The site on this Archease domain-containing protein from Cyclobacteriaceae posed a problem of mixed chemistry. Acidic side chains lay among small hydrophobic ones and a tyrosine, across helix, strand and loop, so a binder had to cover nonpolar surface while leaving the charges paired or open to water. All effects on binding described here, like the structures behind them, were computed and not measured.

Target sequence: MTEILLINLIRMKTVEYLPHIADIRMKIQGSTQEELFRAGMEGIGRILKTSVFESVAKADQIQQFSLDSVDITALLVEFLNEVLMYSHTQKAVFLKLEIGYIDEHKLTAKIFGIRVEDFDDDIKAVTYHEADVIINESGIFETIIVLDI

Starting design, a 74-residue minibinder: SEEEEYQKLFEEVVELFEEVKKRAVSRGDKKLFRIMIRARIEFLKNRVFGGGGRASREKLLYFRKLLREILAAQ

The two are predicted to dock like this:
């Protein structure tokens, strides 16, 4: 059984923060489109306040929304900006994603978060710069996402 | 009241963004979508980091004009 086949049977996601002047470049991966989106949301949340992900606290913030877009990359950037907007307006870190529907153009989602008194770092926006969702040689969805701080 | 006028203007800007998005999605127009999303990112910044925790009236008027011009060019 190949490494690629094992990854497809076991859900996985990753976040990697890359060096950049005045911005954060995060590289995210997912074995599926859903896992890629989960990785992106986790990446934002960990910048905002990583201690939330070590907490046993129960989520007390819930937001639901639907998005339409022109491709997977655009949909991801829109999704991450929605997460960021709710994070700021609710003063919360969102850590759980329930997907009602997803394809390359559409998403129906619930996000679950924990209210915080402050953030460790600010994120001003999720940009389109360098965003390009591909399936790499290992059959994994990946992209770089540049965050304006 | 000033607050009612602000909310009406805010809702109009949101509706204009949705109209541009609908046109881009229905046509598969990636160029129009990218124009819209760049403007929406700036609007998000003004909503979150604006004085008083919301976009200023001046910024809402700017976005309304911008979005109307984008739609008129279609």
């Amino acid at each position: 059984m190949t490494e690629i086949l094992l990854i497809n049977l076991i859900r996985m996601k990753t976040v990697e923060y890359l060096p950049h002047i005045a911005d954060i470049r995060m590289k995210i991966q997912g074995s599926t489109q859903e896992e890629l989106f989960r990785a992106g949301m986790e990446g934002i949340g960990r910048i905002l306040k990583t201690s939330v992900f070590e907490s046993v606290a129960k989520a007390d913030q819930i937001q639901q929304f639907s998005l339409d877009s022109v491709d997977i990359t655009a949909l991801l950037v829109e999704f991450l900006n929605e997460v960021l907007m709710y994070s700021h307006t609710q003063k919360a870190v969102f850590l759980k994603l329930e997907i009602g529907y997803i394809d390359e153009h559409k998403l129906t989602a619930k996000i679950f978060g924990i209210r915080v008194e402050d953030f460790d770092d600010d994120i001003k926006a999720v940009t389109y710069h360098e965003a390009d969702v591909i399936i790499n040689e290992s059959g994994i969805f990946e992209t770089i996402i540049v965050l304006d701080i | 009241s000033e607050e009612e006028e602000y909310q009406k203007l805010f809702e109009e800007v949101v509706e204009l963004f949705e109209e541009v998005k609908k046109r881009a999605v229905s046509r598969g127009d990636k160029k129009l979508f990218r124009i819209m999303i760049r403007a929406r990112i700036e609007f998000l910044k003004n909503r979150v980091f604006g004085g008083g925790g919301r976009a200023s009236r001046e910024k809402l008027l700017y976005f309304r004009k911008l979005l109307r011009e984008i739609l008129a060019a279609q």

The binder's second helix made most of the contacts, running from target Val70 and Asp71 at one end to His88 and Lys124 at the other. The starting design served as the first running best, and a replacement was carried forward only if it ranked better.

Trial 1 put tyrosine in place of binder Phe49, which rested against target His88 and Lys124. The variant ranked worse. It could not be placed on the target with confidence, so any cost of accommodating the added hydroxyl remained a guess.

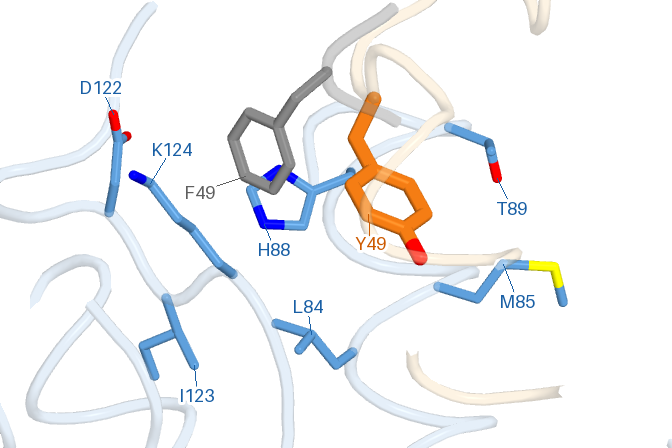
Tyrosine (orange) in place of binder Phe49 (gray), laid onto the earlier pose, with target residues including His88 and Lys124 in blue. The close-ups each come from a single predicted structure, whose polar contacts are dashed; the text goes by what most predictions agree on, which may be fewer bonds.

Trial 2 tried leucine in place of binder Phe33, whose ring lay against target Ser69, Val70 and Ala74. This ranked worse than the start, and no reliable binding mode emerged. Since leucine is also hydrophobic, the size or flat shape of the ring probably mattered.

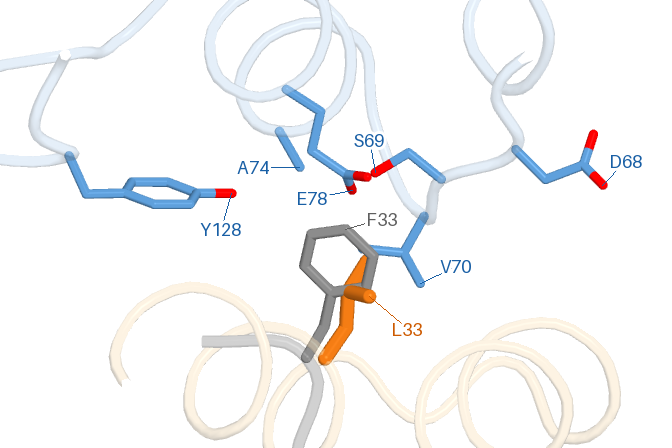
Leucine in place of binder Phe33, near target Ser69, Val70 and Ala74.

In trial 3, serine stood in place of Ala24, a residue of the binder's first helix that only grazed target Val70. The design ranked worse, with its position on the target uncertain. Serine is more polar and less favorable in a helix, which may have unsettled the binder itself.

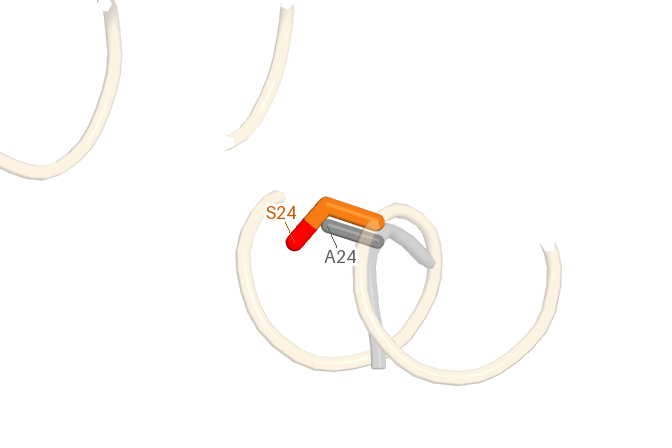
Serine in place of binder Ala24, laid onto the earlier pose, with no target residue near enough to draw.

Tyrosine in place of binder Arg34, which leaned on target Tyr128, made up trial 4. It ranked worse and gave no trustworthy model of the complex. Two aromatic rings can stack, but arginine's long, flexible side chain may have reached Tyr128 more easily.

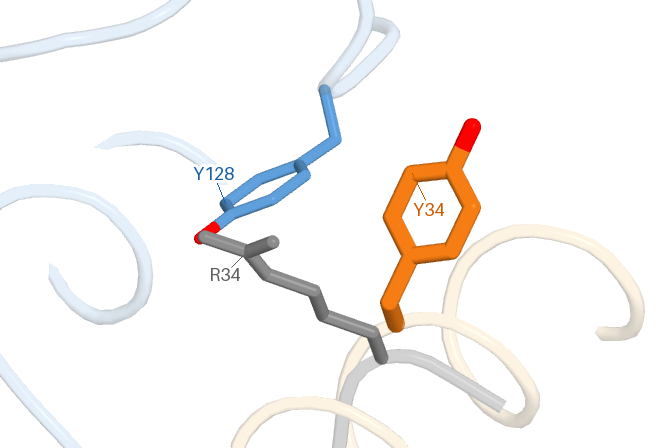
Tyrosine in place of binder Arg34, with target Tyr128.

Trial 5 put glutamate in place of Gly51, a binder loop residue with no lasting target contact. The variant ranked better and became the running best. Glu51 made no lasting contact either, so the interface did not explain the gain; a less flexible loop was one possibility.

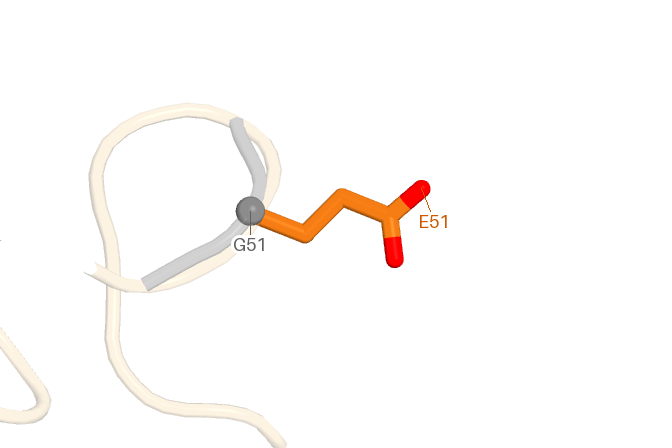
Glutamate in place of binder Gly51, with no target residue near enough to draw.

Trial 6, with Glu51 retained, put leucine in place of binder Ile37, which touched target Glu78 and Tyr128. The design ranked far better, and Leu37 joined the running best. Leucine kept the contact with Tyr128 and met Val77 instead of Glu78. Moving the branch one carbon farther from the backbone probably fitted this hydrophobic patch more closely, and leucine's greater preference for helices may have helped.

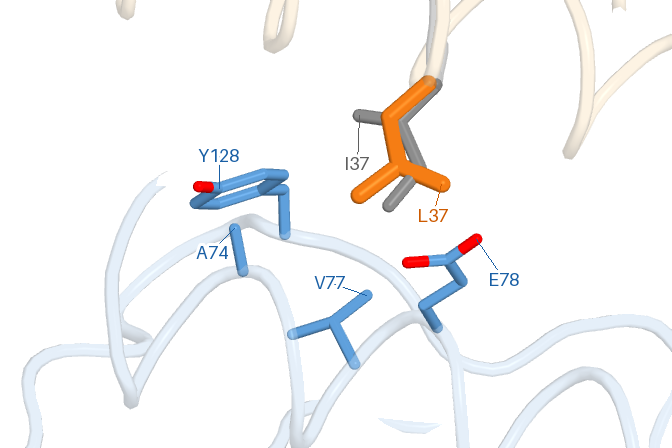
Leucine in place of binder Ile37, among target Ala74, Val77, Glu78 and Tyr128.

Trial 7 tested phenylalanine in place of Asp29, a binder loop residue that just brushed target Val70. It ranked worse than the running best. The binder was modelled in a different pose, where the ring found no consistent partner on the target. The replacement may have traded a well-solvated charge for hydrophobic surface that went unused.

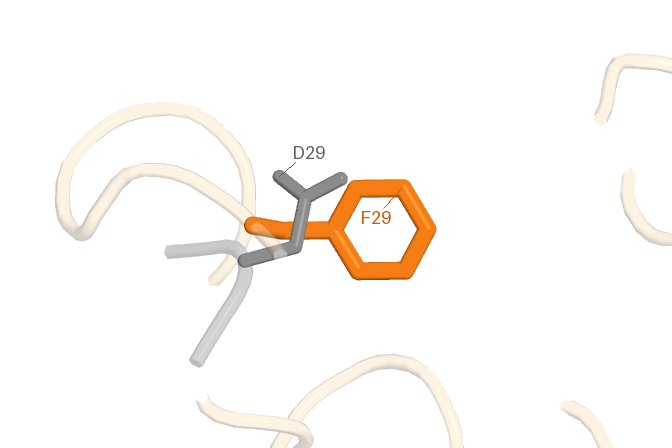
Phenylalanine in place of binder Asp29, with the earlier binder laid onto the new pose and no target residue near enough to draw.

In trial 8, glutamine went in place of binder Phe33, the ring covering target Ser69, Val70 and Ala74. The result ranked far worse and lacked a dependable pose. A flexible, polar amide was probably a poor substitute for a broad ring against valine and alanine.

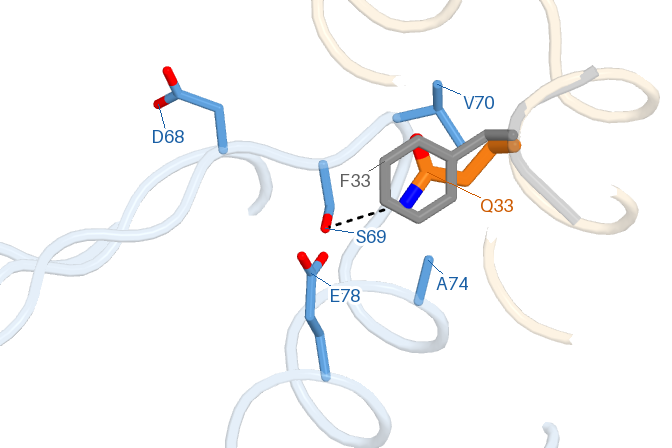
Glutamine in place of binder Phe33, near target Ser69, Val70 and Ala74.

Trial 9 put isoleucine in place of binder Phe49, the neighbor of target His88 and Lys124. The two designs ranked about level, so Phe49 stayed. Ile49 touched only Lys124; elsewhere, binder Leu37 gained contact with target Glu78, and binder Lys45 lost contact with target Ala125. This end of the helix apparently could manage with a nonpolar side chain that had no ring.

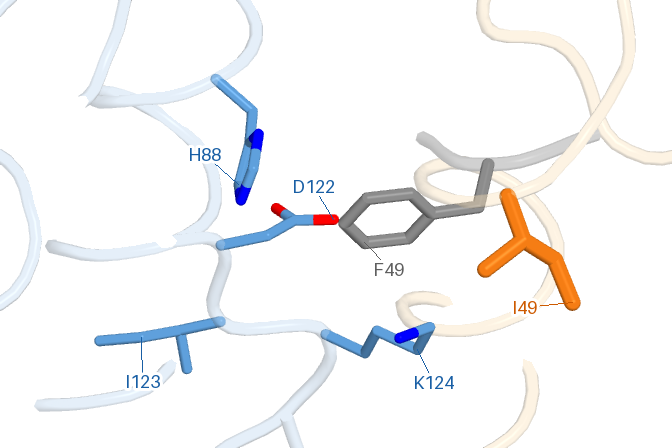
Isoleucine in place of binder Phe49, with target His88, Asp122, Ile123 and Lys124.

Trial 10 set glutamate in place of binder Phe33, over target Ser69, Val70 and Ala74. This variant ranked far worse, and its placement was unresolved. Besides removing the ring, the replacement would have brought a negative charge toward target Asp68, Asp71 and Glu78, a likely source of repulsion.

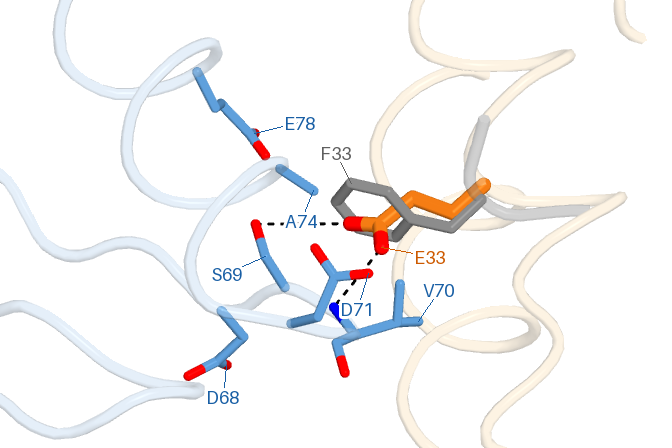
Glutamate in place of binder Phe33, with target residues including Asp68, Val70, Asp71 and Glu78.

Methionine in place of binder Ala24, which made only glancing contact with target Val70, was trial 11. The design ranked far worse, with no convincing pose. Methionine suits helices, so crowding seemed the likelier cause. Taken with the serine result, this suggested a position that needed to be both small and nonpolar.

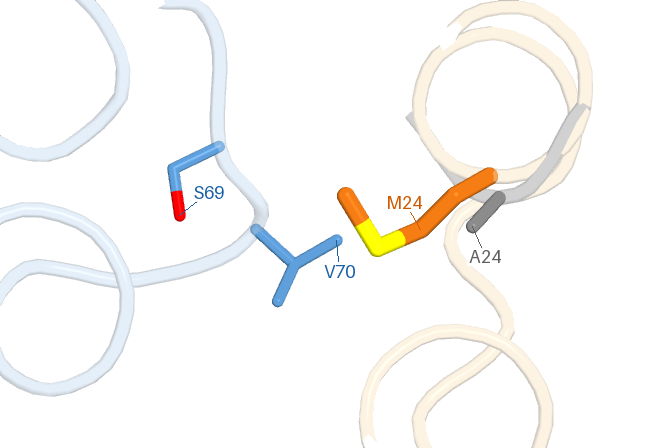
Methionine in place of binder Ala24, laid onto the earlier pose beside target Ser69 and Val70.

Trial 12 put glutamine in place of binder Lys30, which lay along target Val70 and Asp71 and formed a salt bridge with the latter. It ranked worse. Gln30 still touched Val70 and made a hydrogen bond to Asp71, but a neutral partner seemed to make up only partly for the lost charge pair.

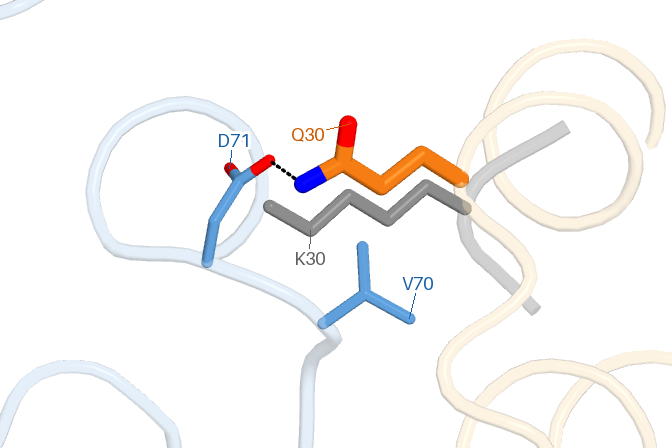
Glutamine in place of binder Lys30, beside target Val70 and Asp71.

Trial 13 used alanine in place of the same Lys30, the binder's partner for target Val70 and Asp71. Against the running best it ranked far worse. Ala30 scarcely reached Val70 and no longer met Asp71. The order of lysine, then glutamine, then alanine suggested that reach and positive charge each contributed.

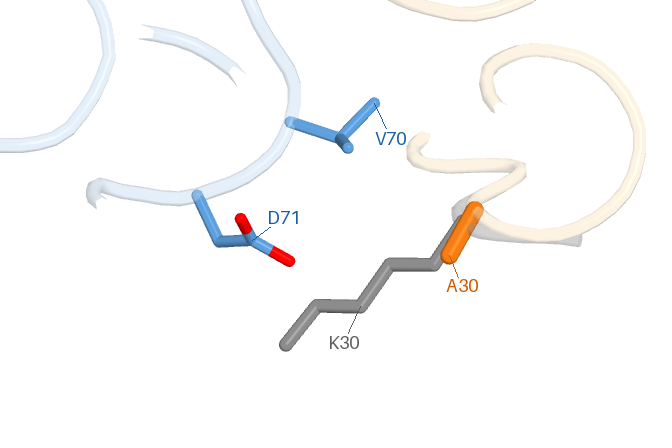
Alanine in place of binder Lys30, beside target Val70 and Asp71.

Trial 14 introduced glutamate in place of binder Lys45, which touched target Lys124 and Ala125 and formed a salt bridge with Asp148. The charge reversal ranked worse. Glu45 kept both packing contacts but sat close to the negative Asp148, and binder Phe49 lost touch with target His88. Turning an attraction into a repulsion was the probable cost.

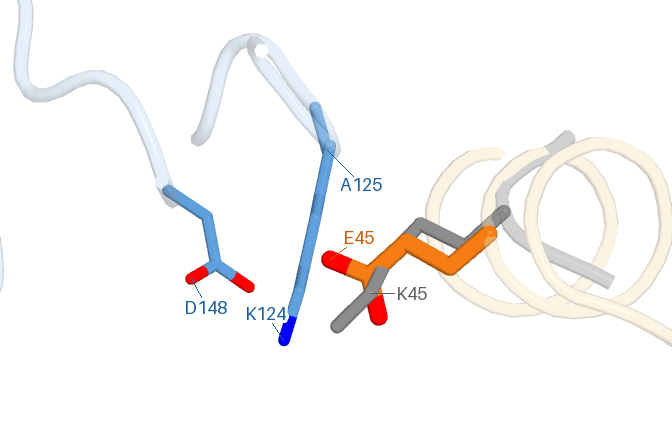
Glutamate in place of binder Lys45, with target Lys124, Ala125 and Asp148.

In trial 15, valine stood in place of binder Arg34, which rested on target Tyr128. The variant ranked far worse and could not be positioned reliably. Short, branched valine probably had trouble reaching Tyr128, and it is also less suited to a helix than arginine.

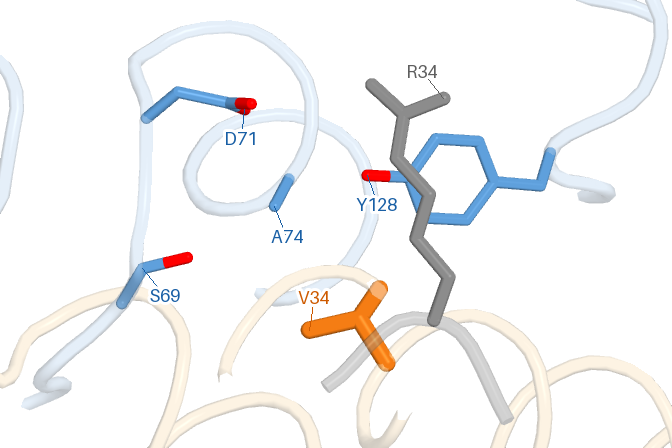
Valine in place of binder Arg34, laid onto the earlier pose, with target Ser69, Asp71, Ala74 and Tyr128.

Trial 16 tried histidine in place of binder Phe33, on the patch formed by target Ser69, Val70 and Ala74. It ranked worse. His33 made hydrogen bonds to Ser69 and Glu78 and lay against Val70 and Glu78, but no longer against Ala74; binder Leu37 also picked up target Glu78. The flat ring may have preserved part of the fit, while the new hydrogen bonds apparently did not repay the loss of hydrophobic cover.

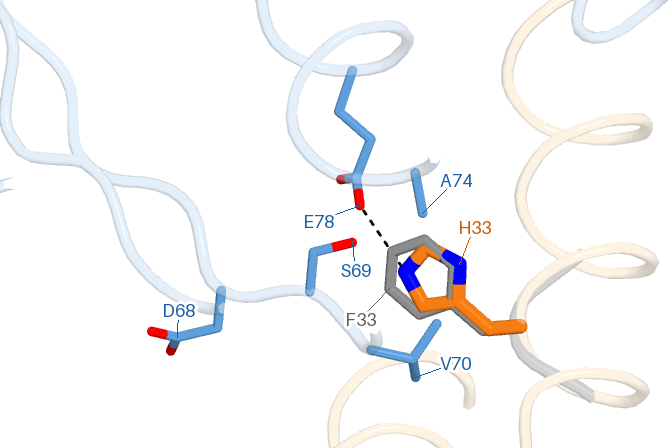
Histidine in place of binder Phe33, near target Ser69, Val70, Ala74 and Glu78.

Trial 17 put tyrosine in place of binder Arg40, which formed salt bridges with target Glu78 and Glu82. The design ranked better and became the running best. Tyr40 made a hydrogen bond to Glu82, and binder Phe33 and Leu37 both gained contact with target Glu78. Closer packing may have outweighed the salt bridges, whose net benefit can be small where water competes for the charges.

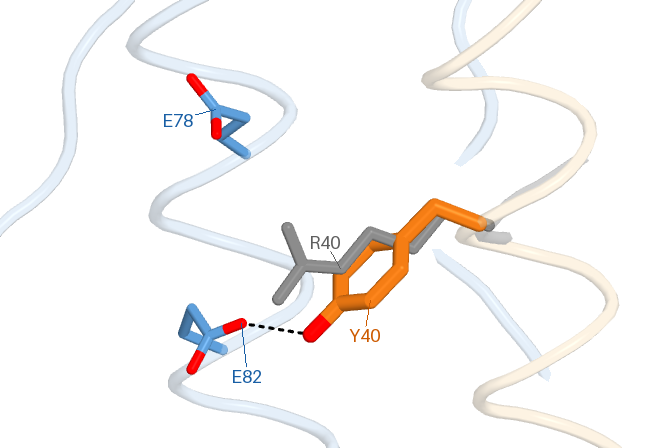
Tyrosine in place of binder Arg40, with target Glu78 and Glu82.

The best design overall carried Leu37, Tyr40 and Glu51. It ranked far better than the start, and its interface was predicted with confidence.

Final sequence: SEEEEYQKLFEEVVELFEEVKKRAVSRGDKKLFRIMLRAYIEFLKNRVFGEGGRASREKLLYFRKLLREILAAQ

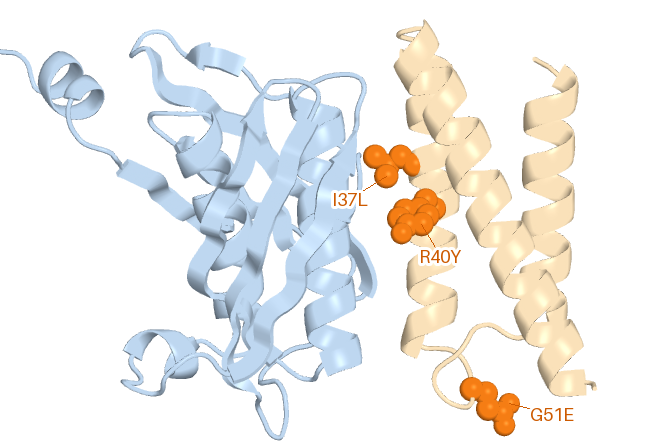
The whole final complex, with the target in pale blue, the binder in pale orange and the side chains that differ from the start as orange spheres.

The predictions favored a binder helix with a hydrophobic center: phenylalanine at position 33 over target Ser69, Val70, Ala74 and Glu78, and leucine at 37 against target Val77, Glu78 and Tyr128. Around it they favored lysines at binder positions 30 and 45, paired with target Asp71 and Asp148, and a long arginine at 34 on target Tyr128. Not every acid called for a positive partner, since tyrosine was preferred to arginine at binder position 40, facing target Glu82. Binder position 49 accepted either phenylalanine or isoleucine against target Lys124, and glutamate was preferred to glycine at 51 without any lasting contact. Binder Lys21, Val25, Ile41, Leu44 and Val48 also belonged to the final interface, but their preferences went untested.

On the binder, the predictions disfavored smaller or polar side chains at 33, neutral ones at 30, an acid at 45, tyrosine or valine at 34, tyrosine at 49 and phenylalanine at loop position 29. They also favored keeping a small, nonpolar alanine at 24, even though it hardly met the target.